Side-chain requirements of a minibinder against archaeal GrpE

The site on the archaeal protein GrpE posed a problem of mixed chemistry: a binder had to cover a long, nonpolar helical surface while accommodating the charged, mostly acidic residues along its edges. All structures and outcomes below were predictions, with no laboratory measurement behind them.

Target sequence: MIKKVVKKHDKVKELTEDLQRVQAEFENYRKRVDKEKQEFCNYAKEDIIKTLLPVVDNFRLGFKHKANDEEFRKGVELIYAEFISILNNEGLKPIDALGQKFDPYKHEALLAEKSDKEENIVLEELQTGYTLKDKVIRPSRVKVSKK

Starting design: SAVDEELRRWRRIAKIYRRYARLLYDYLRRNGLGEESERIMRRNERIIRKLERLLERMERELQ

Modelled complex:
Amino acid sequence: MIKKVVKKHDKVKELTEDLQRVQAEFENYRKRVDKEKQEFCNYAKEDIIKTLLPVVDNFRLGFKHKANDEEFRKGVELIYAEFISILNNEGLKPIDALGQKFDPYKHEALLAEKSDKEENIVLEELQTGYTLKDKVIRPSRVKVSKK
Amino acid sequence: SAVDEELRRWRRIAKIYRRYARLLYDYLRRNGLGEESERIMRRNERIIRKLERLLERMERELQ
């Protein structure tokens, strides 16, 4: 009788430890799944924002170009303010390229022009580049100086 | 939920873009630029479709 009771107690302890291990493994699995979902969400937001950058370019061109129709211009300005506010709140920022030294991580040189300036200085921004939370999602397309 | 709020925000940006696309389309047609307005509408529709597909993937993966 005493030997059977000891074996039963050892079995209960073993099963309790197994249950605790399974519970810990489930908790670790849940944490991993939640982390993976967050990473996917961040990637999806980046892809959405990249898709919208040509729209931002079109808004900016509309302001510069020549909307002589004041009603249209005012309409575009109001819509743009709402649009860009959402993107800025997600961490979208323009890359400051004009007058800076060329940086291949932030800039893409499309043209080079002789200048009095030091070599490899950004003379003109041809297309605005952007970062999202400090990650370059589109480089600035620029014209740079050469001797 | 936080996921539902995130999806609502991005759906709102799709609605904002649709309003812009309509405003631009109407402006160009009023000004005799019908061919350009059609080209812009096709481009805008492609952007909206890509955005909607991304939102559908996001909804599926996060819920």
């Amino acid at each position: 009788m005493i030997k059977k009771v000891v074996k039963k107690h050892d079995k209960v302890k073993e099963l309790t430890e197994d249950l605790q291990r399974v519970q810990a493994e489930f908790e670790n699995y849940r944490k991993r799944v939640d982390k993976e979902k967050q990473e996917f969400c961040n990637y999806a937001k980046e892809d959405i924002i990249k898709t919208l950058l040509p729209v931002v370019d079109n808004f900016r061109l509309g302001f510069k170009h020549k909307a002589n129709d004041e009603e249209f211009r005012k309409g575009v300005e109001l819509i743009y303010a709402e649009f860009i506010s959402i993107l800025n709140n997600e961490g979208l920022k323009p890359i400051d390229a004009l007058g800076q030294k060329f940086d291949p991580y932030k800039h893409e040189a499309l043209l080079a022009e002789k200048s009095d300036k030091e070599e490899n200085i950004v003379l003109e921004e041809l297309q605005t580049g952007y970062t999202l939370k400090d990650k370059v999602i589109r480089p600035s397309r620029v014209k740079v100086s050469k001797k | 939920s936080a996921v539902d709020e995130e999806l609502r925000r991005w759906r709102r940006i799709a609605k904002i873009y649709r309003r812009y696309a309509r405003l631009l389309y109407d402006y160009l047609r009023r000004n005799g630029l019908g061919e350009e307005s059609e080209r812009i509408m096709r481009r805008n529709e492609r952007i909206i479709r890509k955005l909607e597909r991304l939102l559908e993937r996001m909804e599926r993966e996060l819920q």

The starting design was a 63-residue minibinder that met the target with two helices. Helix 1 ran from the target's K45 and E90, past F83 and F59, to F72 and the loop residue D69. Helix 2 lay along the target's surface from V55 to K37. Each variant was made from the running best, initially the starting design, and compared with it.

(1) Y27V, late in helix 1, was expected to hurt binding. The tyrosine had rested against the target's D69 and F72, which the short, branched valine probably could not reach. The variant had no reliable bound model in which to check this, and it was dropped.

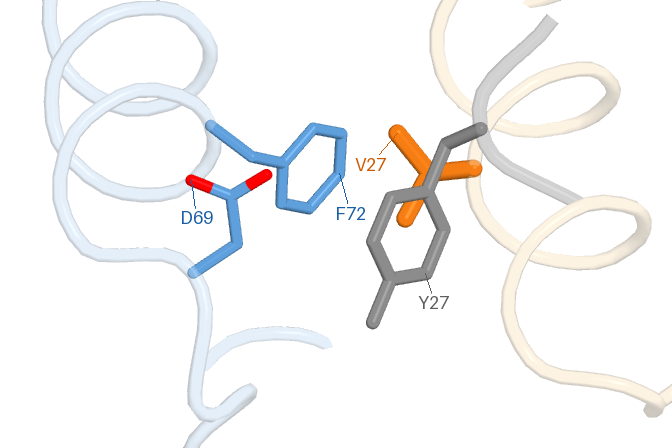
Y27V beside the target's D69 and F72, with the old side chain in gray, the new one in orange and target residues in blue. Throughout, dashed lines are the polar contacts of just the one model drawn; the text goes by what most predictions agree on, which may be fewer bonds.

(2) Y17K with Y27R was inferior by the score and was not kept. In helix 1, Y17 had touched the target's V55, and Y27 its D69 and F72. Flexible cations were plausibly poor substitutes for rings on nonpolar surface, but the new placement was uncertain and neither mutation was isolated.

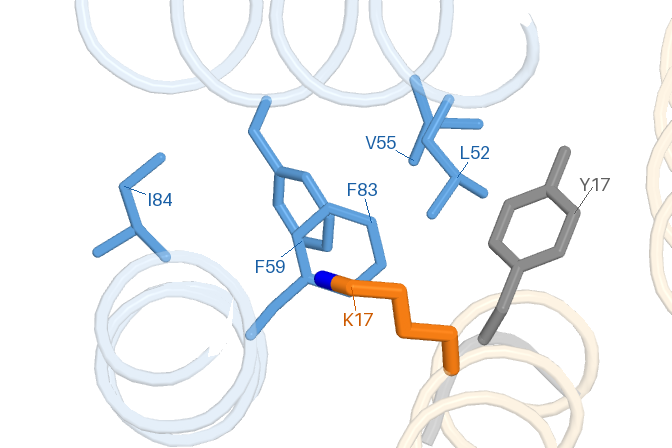
Y17K, with the variant laid onto the earlier design's pose, near the target's L52, V55, F59, F83 and I84.

(3) With I16E, in the middle of helix 1, predicted affinity fell. The isoleucine had lain against the target's E82 and F83, so glutamate would have put a negative charge beside both an acid and a nonpolar ring. No dependable structure confirmed that explanation, and I16 stayed.

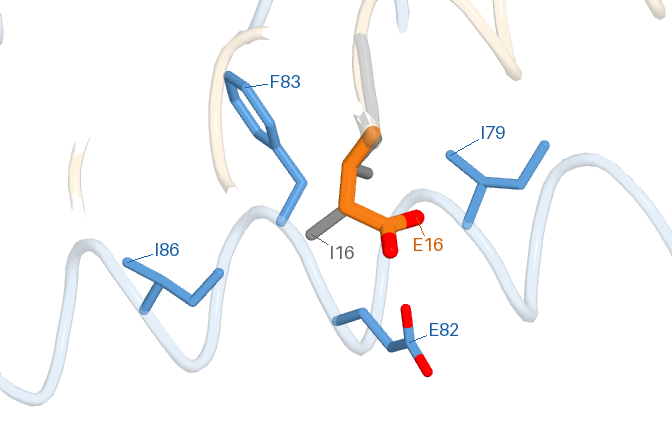
I16E among the target's I79, E82, F83 and I86.

(4) The variant carrying Y17W and Y27M was expected to be a weaker binder and was set aside. Its contacts could not be established. Both replacements were hydrophobic, which suggested that shape or the tyrosine hydroxyl also mattered, either at the target's V55 or at its D69 and F72.

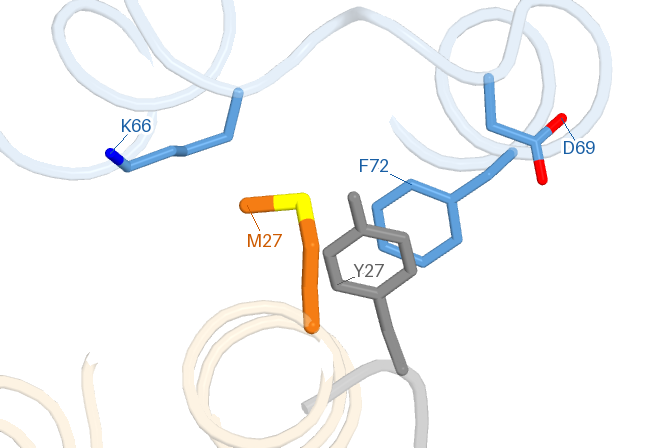
Y27M near the target's K66, D69 and F72.

(5) L24T and R30Y, toward the end of helix 1, weakened the modelled interaction. L24 had helped cover the target's F72, and R30 had formed a salt bridge with its D69. Threonine offered less nonpolar surface and tyrosine no positive charge, so either could have been responsible. The bound arrangement was unresolved, and neither mutation was retained.

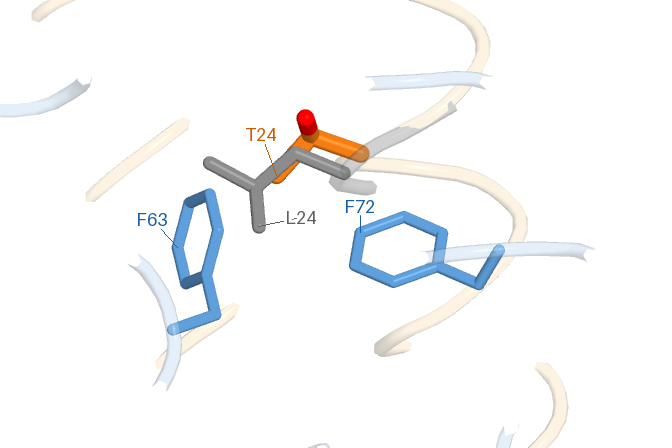
L24T beside the target's F63 and F72.

(6) Predicted affinity fell sharply with Y20L alone. This central helix 1 tyrosine had spanned the target's F59, V76 and I79, and the leucine variant could not be placed reliably. The patch appeared to need more than a smaller aliphatic side chain could supply. The starting design remained the running best.

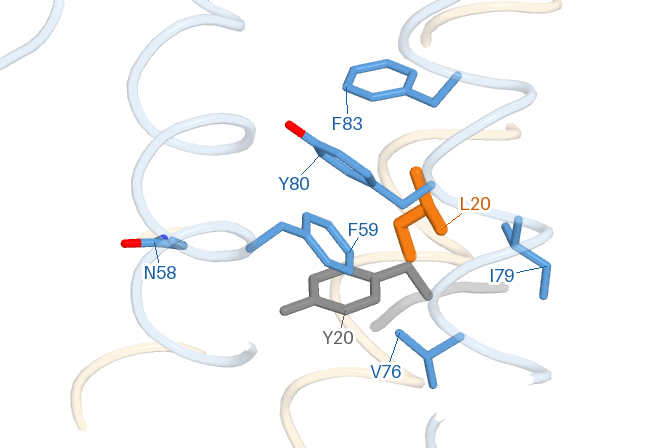
Y20L amid the target's N58, F59, V76, I79, Y80 and F83.

(7) I13V with K50M left the score about level and was not adopted. In helix 1, valine kept contact with the target's L52, F83 and I86 but lost L87. In helix 2, methionine met the target's T51 as lysine had. The binder's R9 also came near the like-charged K45 of the target. These changes were either minor or offset one another.

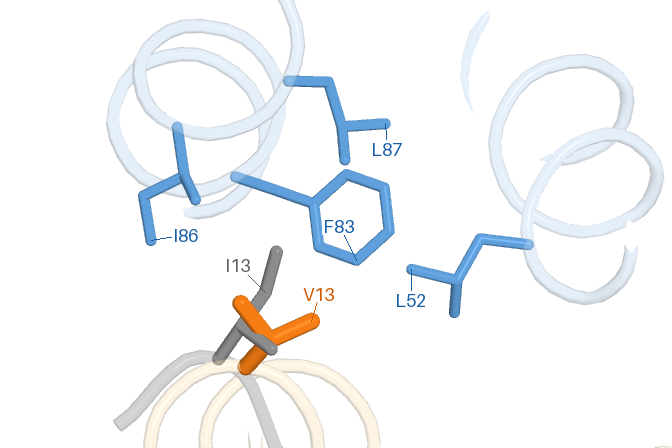
I13V against the target's L52, F83, I86 and L87.

(8) L23W with I40R was superior by the score and became the running best. Tryptophan kept the helix 1 contacts with the target's F72, G75 and V76 and extended to E71. Nearby, the binder's Y27 gained a hydrogen bond to the target's D69 and contact with its E71, which also formed a salt bridge with the binder's R30. Position 40, in helix 2, had no steady contact before or after. The added contacts offered a possible explanation, but the two mutations were not separated.

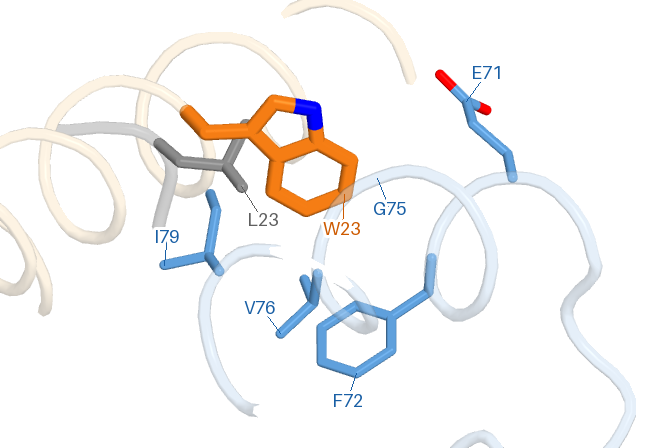
L23W with the target's E71, F72, G75, V76 and I79.

(9) R19K and W23V made the modelled interaction much weaker and were discarded. In helix 1, R19 had paired with the target's E82, while W23 had covered its E71, F72, G75 and V76. Valine, small and a poor helix former, may have left that patch exposed, and lysine may have paired less well. No trustworthy model of the complex was available to distinguish these effects.

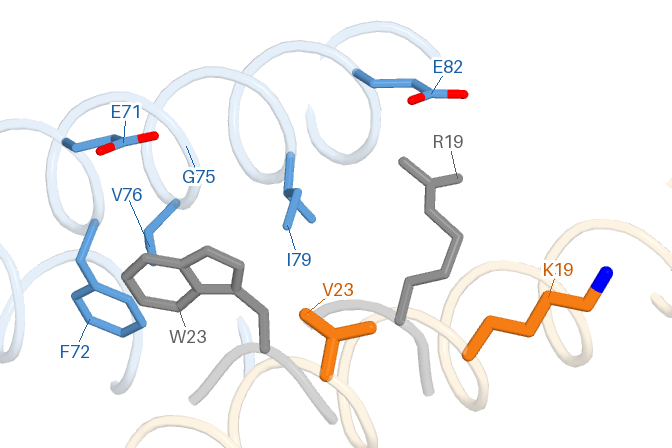
W23V and R19K alongside the target's E71, F72, G75, V76, I79 and E82.

(10) Predicted affinity rose with I16L and W23L, and both were carried forward. L16 kept the target's E82 and F83 and added I79, while the restored L23 met its F72, G75 and I79. The binder's R19 and Y20 also gained contact with the target's I79, and the binder's R12 with its E82. Fuller packing around I79 may have outweighed the losses: the R19 salt bridge, the Y27 hydrogen bond and R9's contact with the target's I86. Tryptophan was evidently not required at position 23.

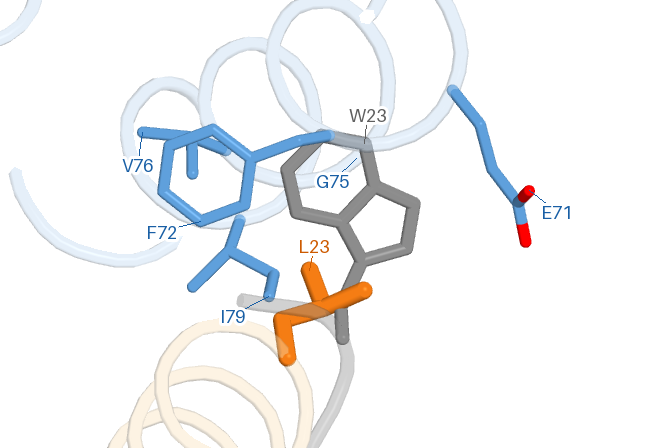
W23L facing the target's E71, F72, G75, V76 and I79.

(11) I13Q was expected to hurt binding severely and was rejected. The isoleucine had sat among the target's F83, I86 and L87. Although the new contacts were uncertain, a polar amide would probably have found no hydrogen-bond partners there, whereas the valine tolerated in variant 7 had kept the site nonpolar.

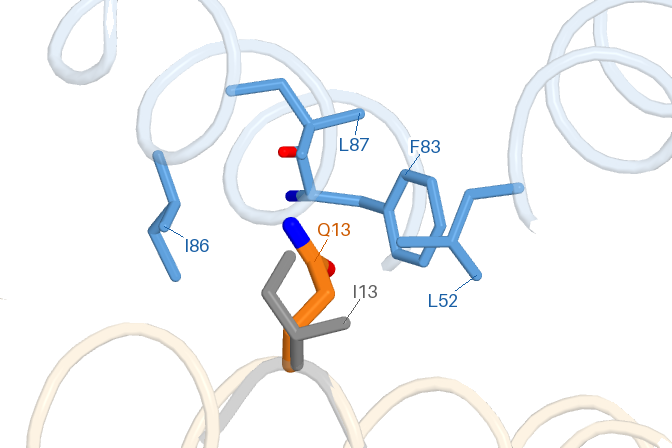
I13Q, with the variant laid onto the earlier design's pose, among the target's L52, F83, I86 and L87.

(12) K50R made no appreciable difference to predicted affinity, so lysine stayed. Arginine preserved the salt bridge to the target's D47 and the hydrogen bond to its T51, though not the packing against T51. The two cations seemed interchangeable here.

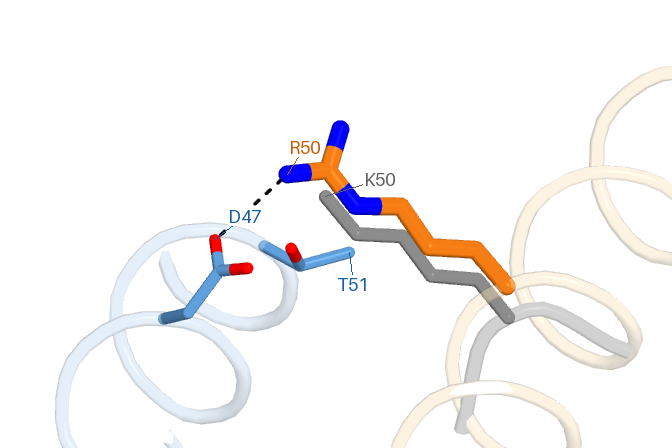
K50R next to the target's D47 and T51.

(13) The R9K variant was expected to be a stronger binder and became the running best. Early in helix 1, lysine kept the salt bridge to the target's E90 and added packing against its I86 and E90, perhaps because the slimmer side chain could lie closer. The binder's E6, I47 and L62 gained contact with the target's C41, V55 and F40, respectively. Meanwhile, the binder's R12 left the target's I86, and the binder's K50 lost its salt bridge.

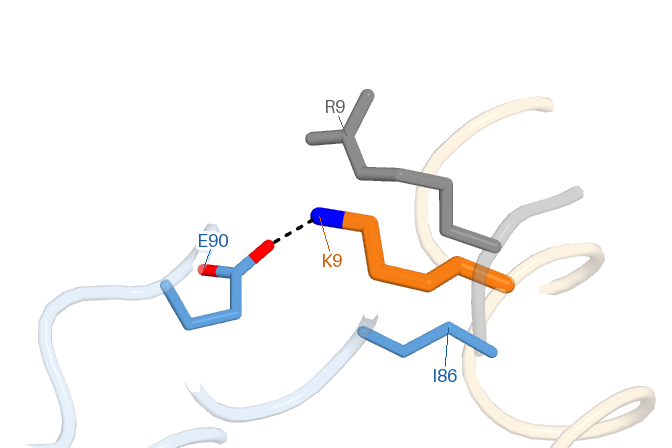
R9K beside the target's I86 and E90.

(14) E6A with L51F was inferior by the score and was not kept. E6, early in helix 1, had touched the target's C41 and formed a salt bridge with its K45, despite lying near its E90. Alanine made no steady contact. In helix 2, F51 kept the target's I48 and added L52, but the binder's W10, I47 and R57 lost the target's K45, V55 and F40, respectively. The missing ion pair or displacement by the larger ring could have explained the decline.

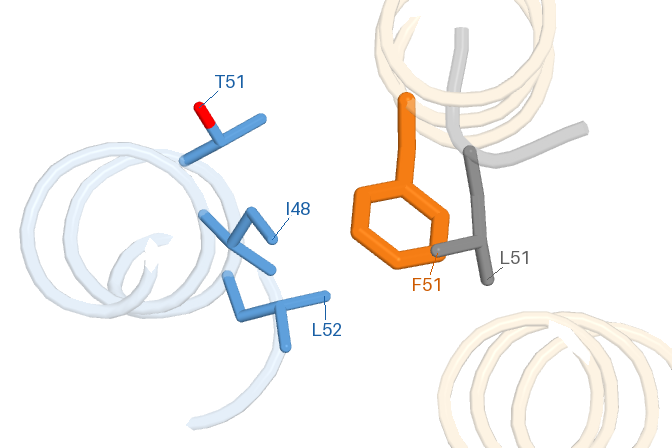
L51F against the target's I48, T51 and L52.

(15) L55I, in helix 2, was expected to help binding and was carried forward. Both side chains only grazed the target's I48, so the contacts did not explain the gain.

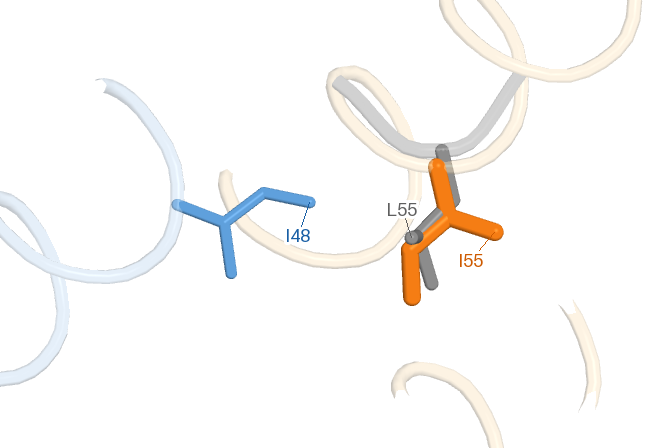
L55I near the target's I48.

(16) With W10H and M58L, predicted affinity fell steeply, and both were dropped. W10, in helix 1, had bridged the target's K45, I48, I49, L87 and E90, whereas M58, in helix 2, had touched only its A44. Exchanging the broad indole for a smaller, more polar ring was the likelier cause, but it was not tested alone and the binding geometry was uncertain.

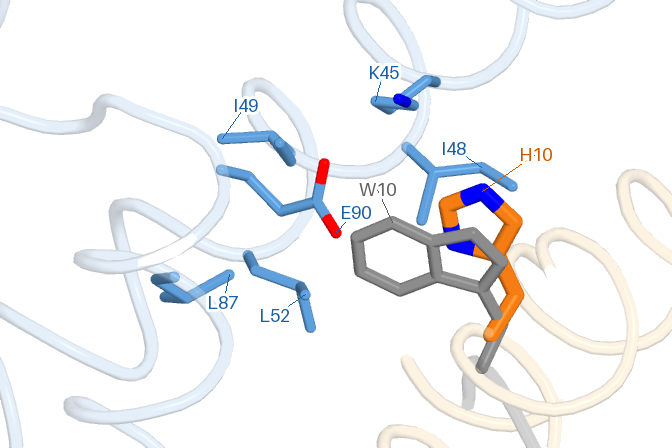
W10H surrounded by the target's K45, I48, I49, L52, L87 and E90.

(17) L16F with Y20F was far inferior by the score and was set aside. F16 kept the target's E82 and F83 but traded I79 for I86, while F20 touched the same target residues as tyrosine: F59, V76 and I79. These modest contact changes did not account for so large a fall. Extra bulk at position 16, loss of the hydroxyl at position 20, or both may have contributed.

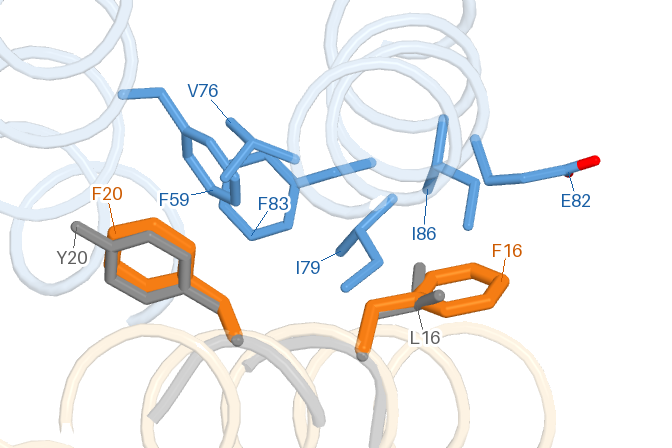
L16F and Y20F with the target's F59, V76, I79, E82, F83 and I86.

(18) R12Y with K50R left the modelled interaction essentially unchanged, and the running best stood. In helix 1, tyrosine replaced a salt bridge to the target's E82 with a hydrogen bond and added contact with its I86, apparently an even exchange. R50 stayed against the target's T51 and added a hydrogen bond to it.

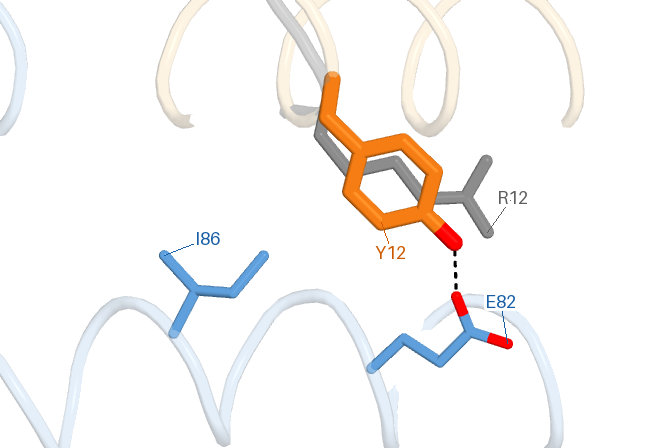
R12Y beside the target's E82 and I86.

The best design overall was variant 15, which differed from the start by R9K, I16L, I40R and L55I. It was far superior to the starting design by the score, and its interface was predicted with confidence.

Final design: SAVDEELRKWRRIAKLYRRYARLLYDYLRRNGLGEESERRMRRNERIIRKLERLIERMERELQ

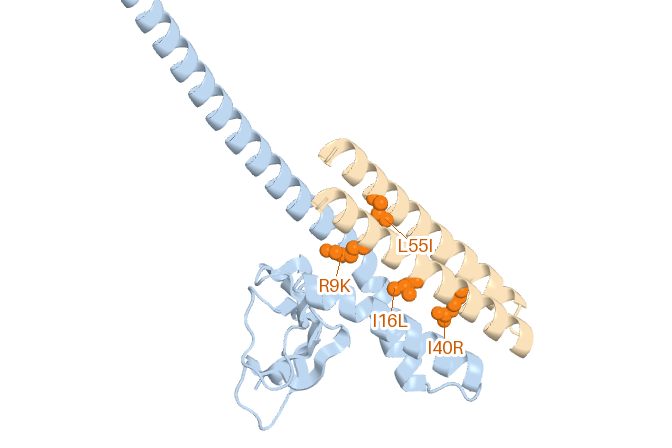
The whole final complex, with the target in pale blue, the binder in pale orange and the side chains that differ from the start as orange spheres.

Taken together, the predictions favored a continuous nonpolar and aromatic face on binder helix 1. Single mutations supported tyrosine at position 20 over the target's F59, V76 and I79, tyrosine at 27 by its D69 and F72, and aliphatic residues at 13 and 16 around its F83. Paired mutations pointed less directly to the binder's W10, L16, Y17 and L24, with leucine or tryptophan at 23. At the edges, the predictions favored lysine at 9 against the target's E90 and were consistent with keeping the binder's E6 and R30 opposite the target's K45 and D69. Helix 2 added packing through I47, L51, L54, M58 and L62, and isoleucine was preferred at 55 for no evident reason. Binder positions 12 and 50 tolerated the substitutions tried.

The predictions disfavored polar or acidic side chains at binder positions 13 and 16 and smaller aliphatic replacements for Y20 and Y27. They also weighed heavily against the pairs that placed histidine at 10, valine at 23, or phenylalanine at both 16 and 20.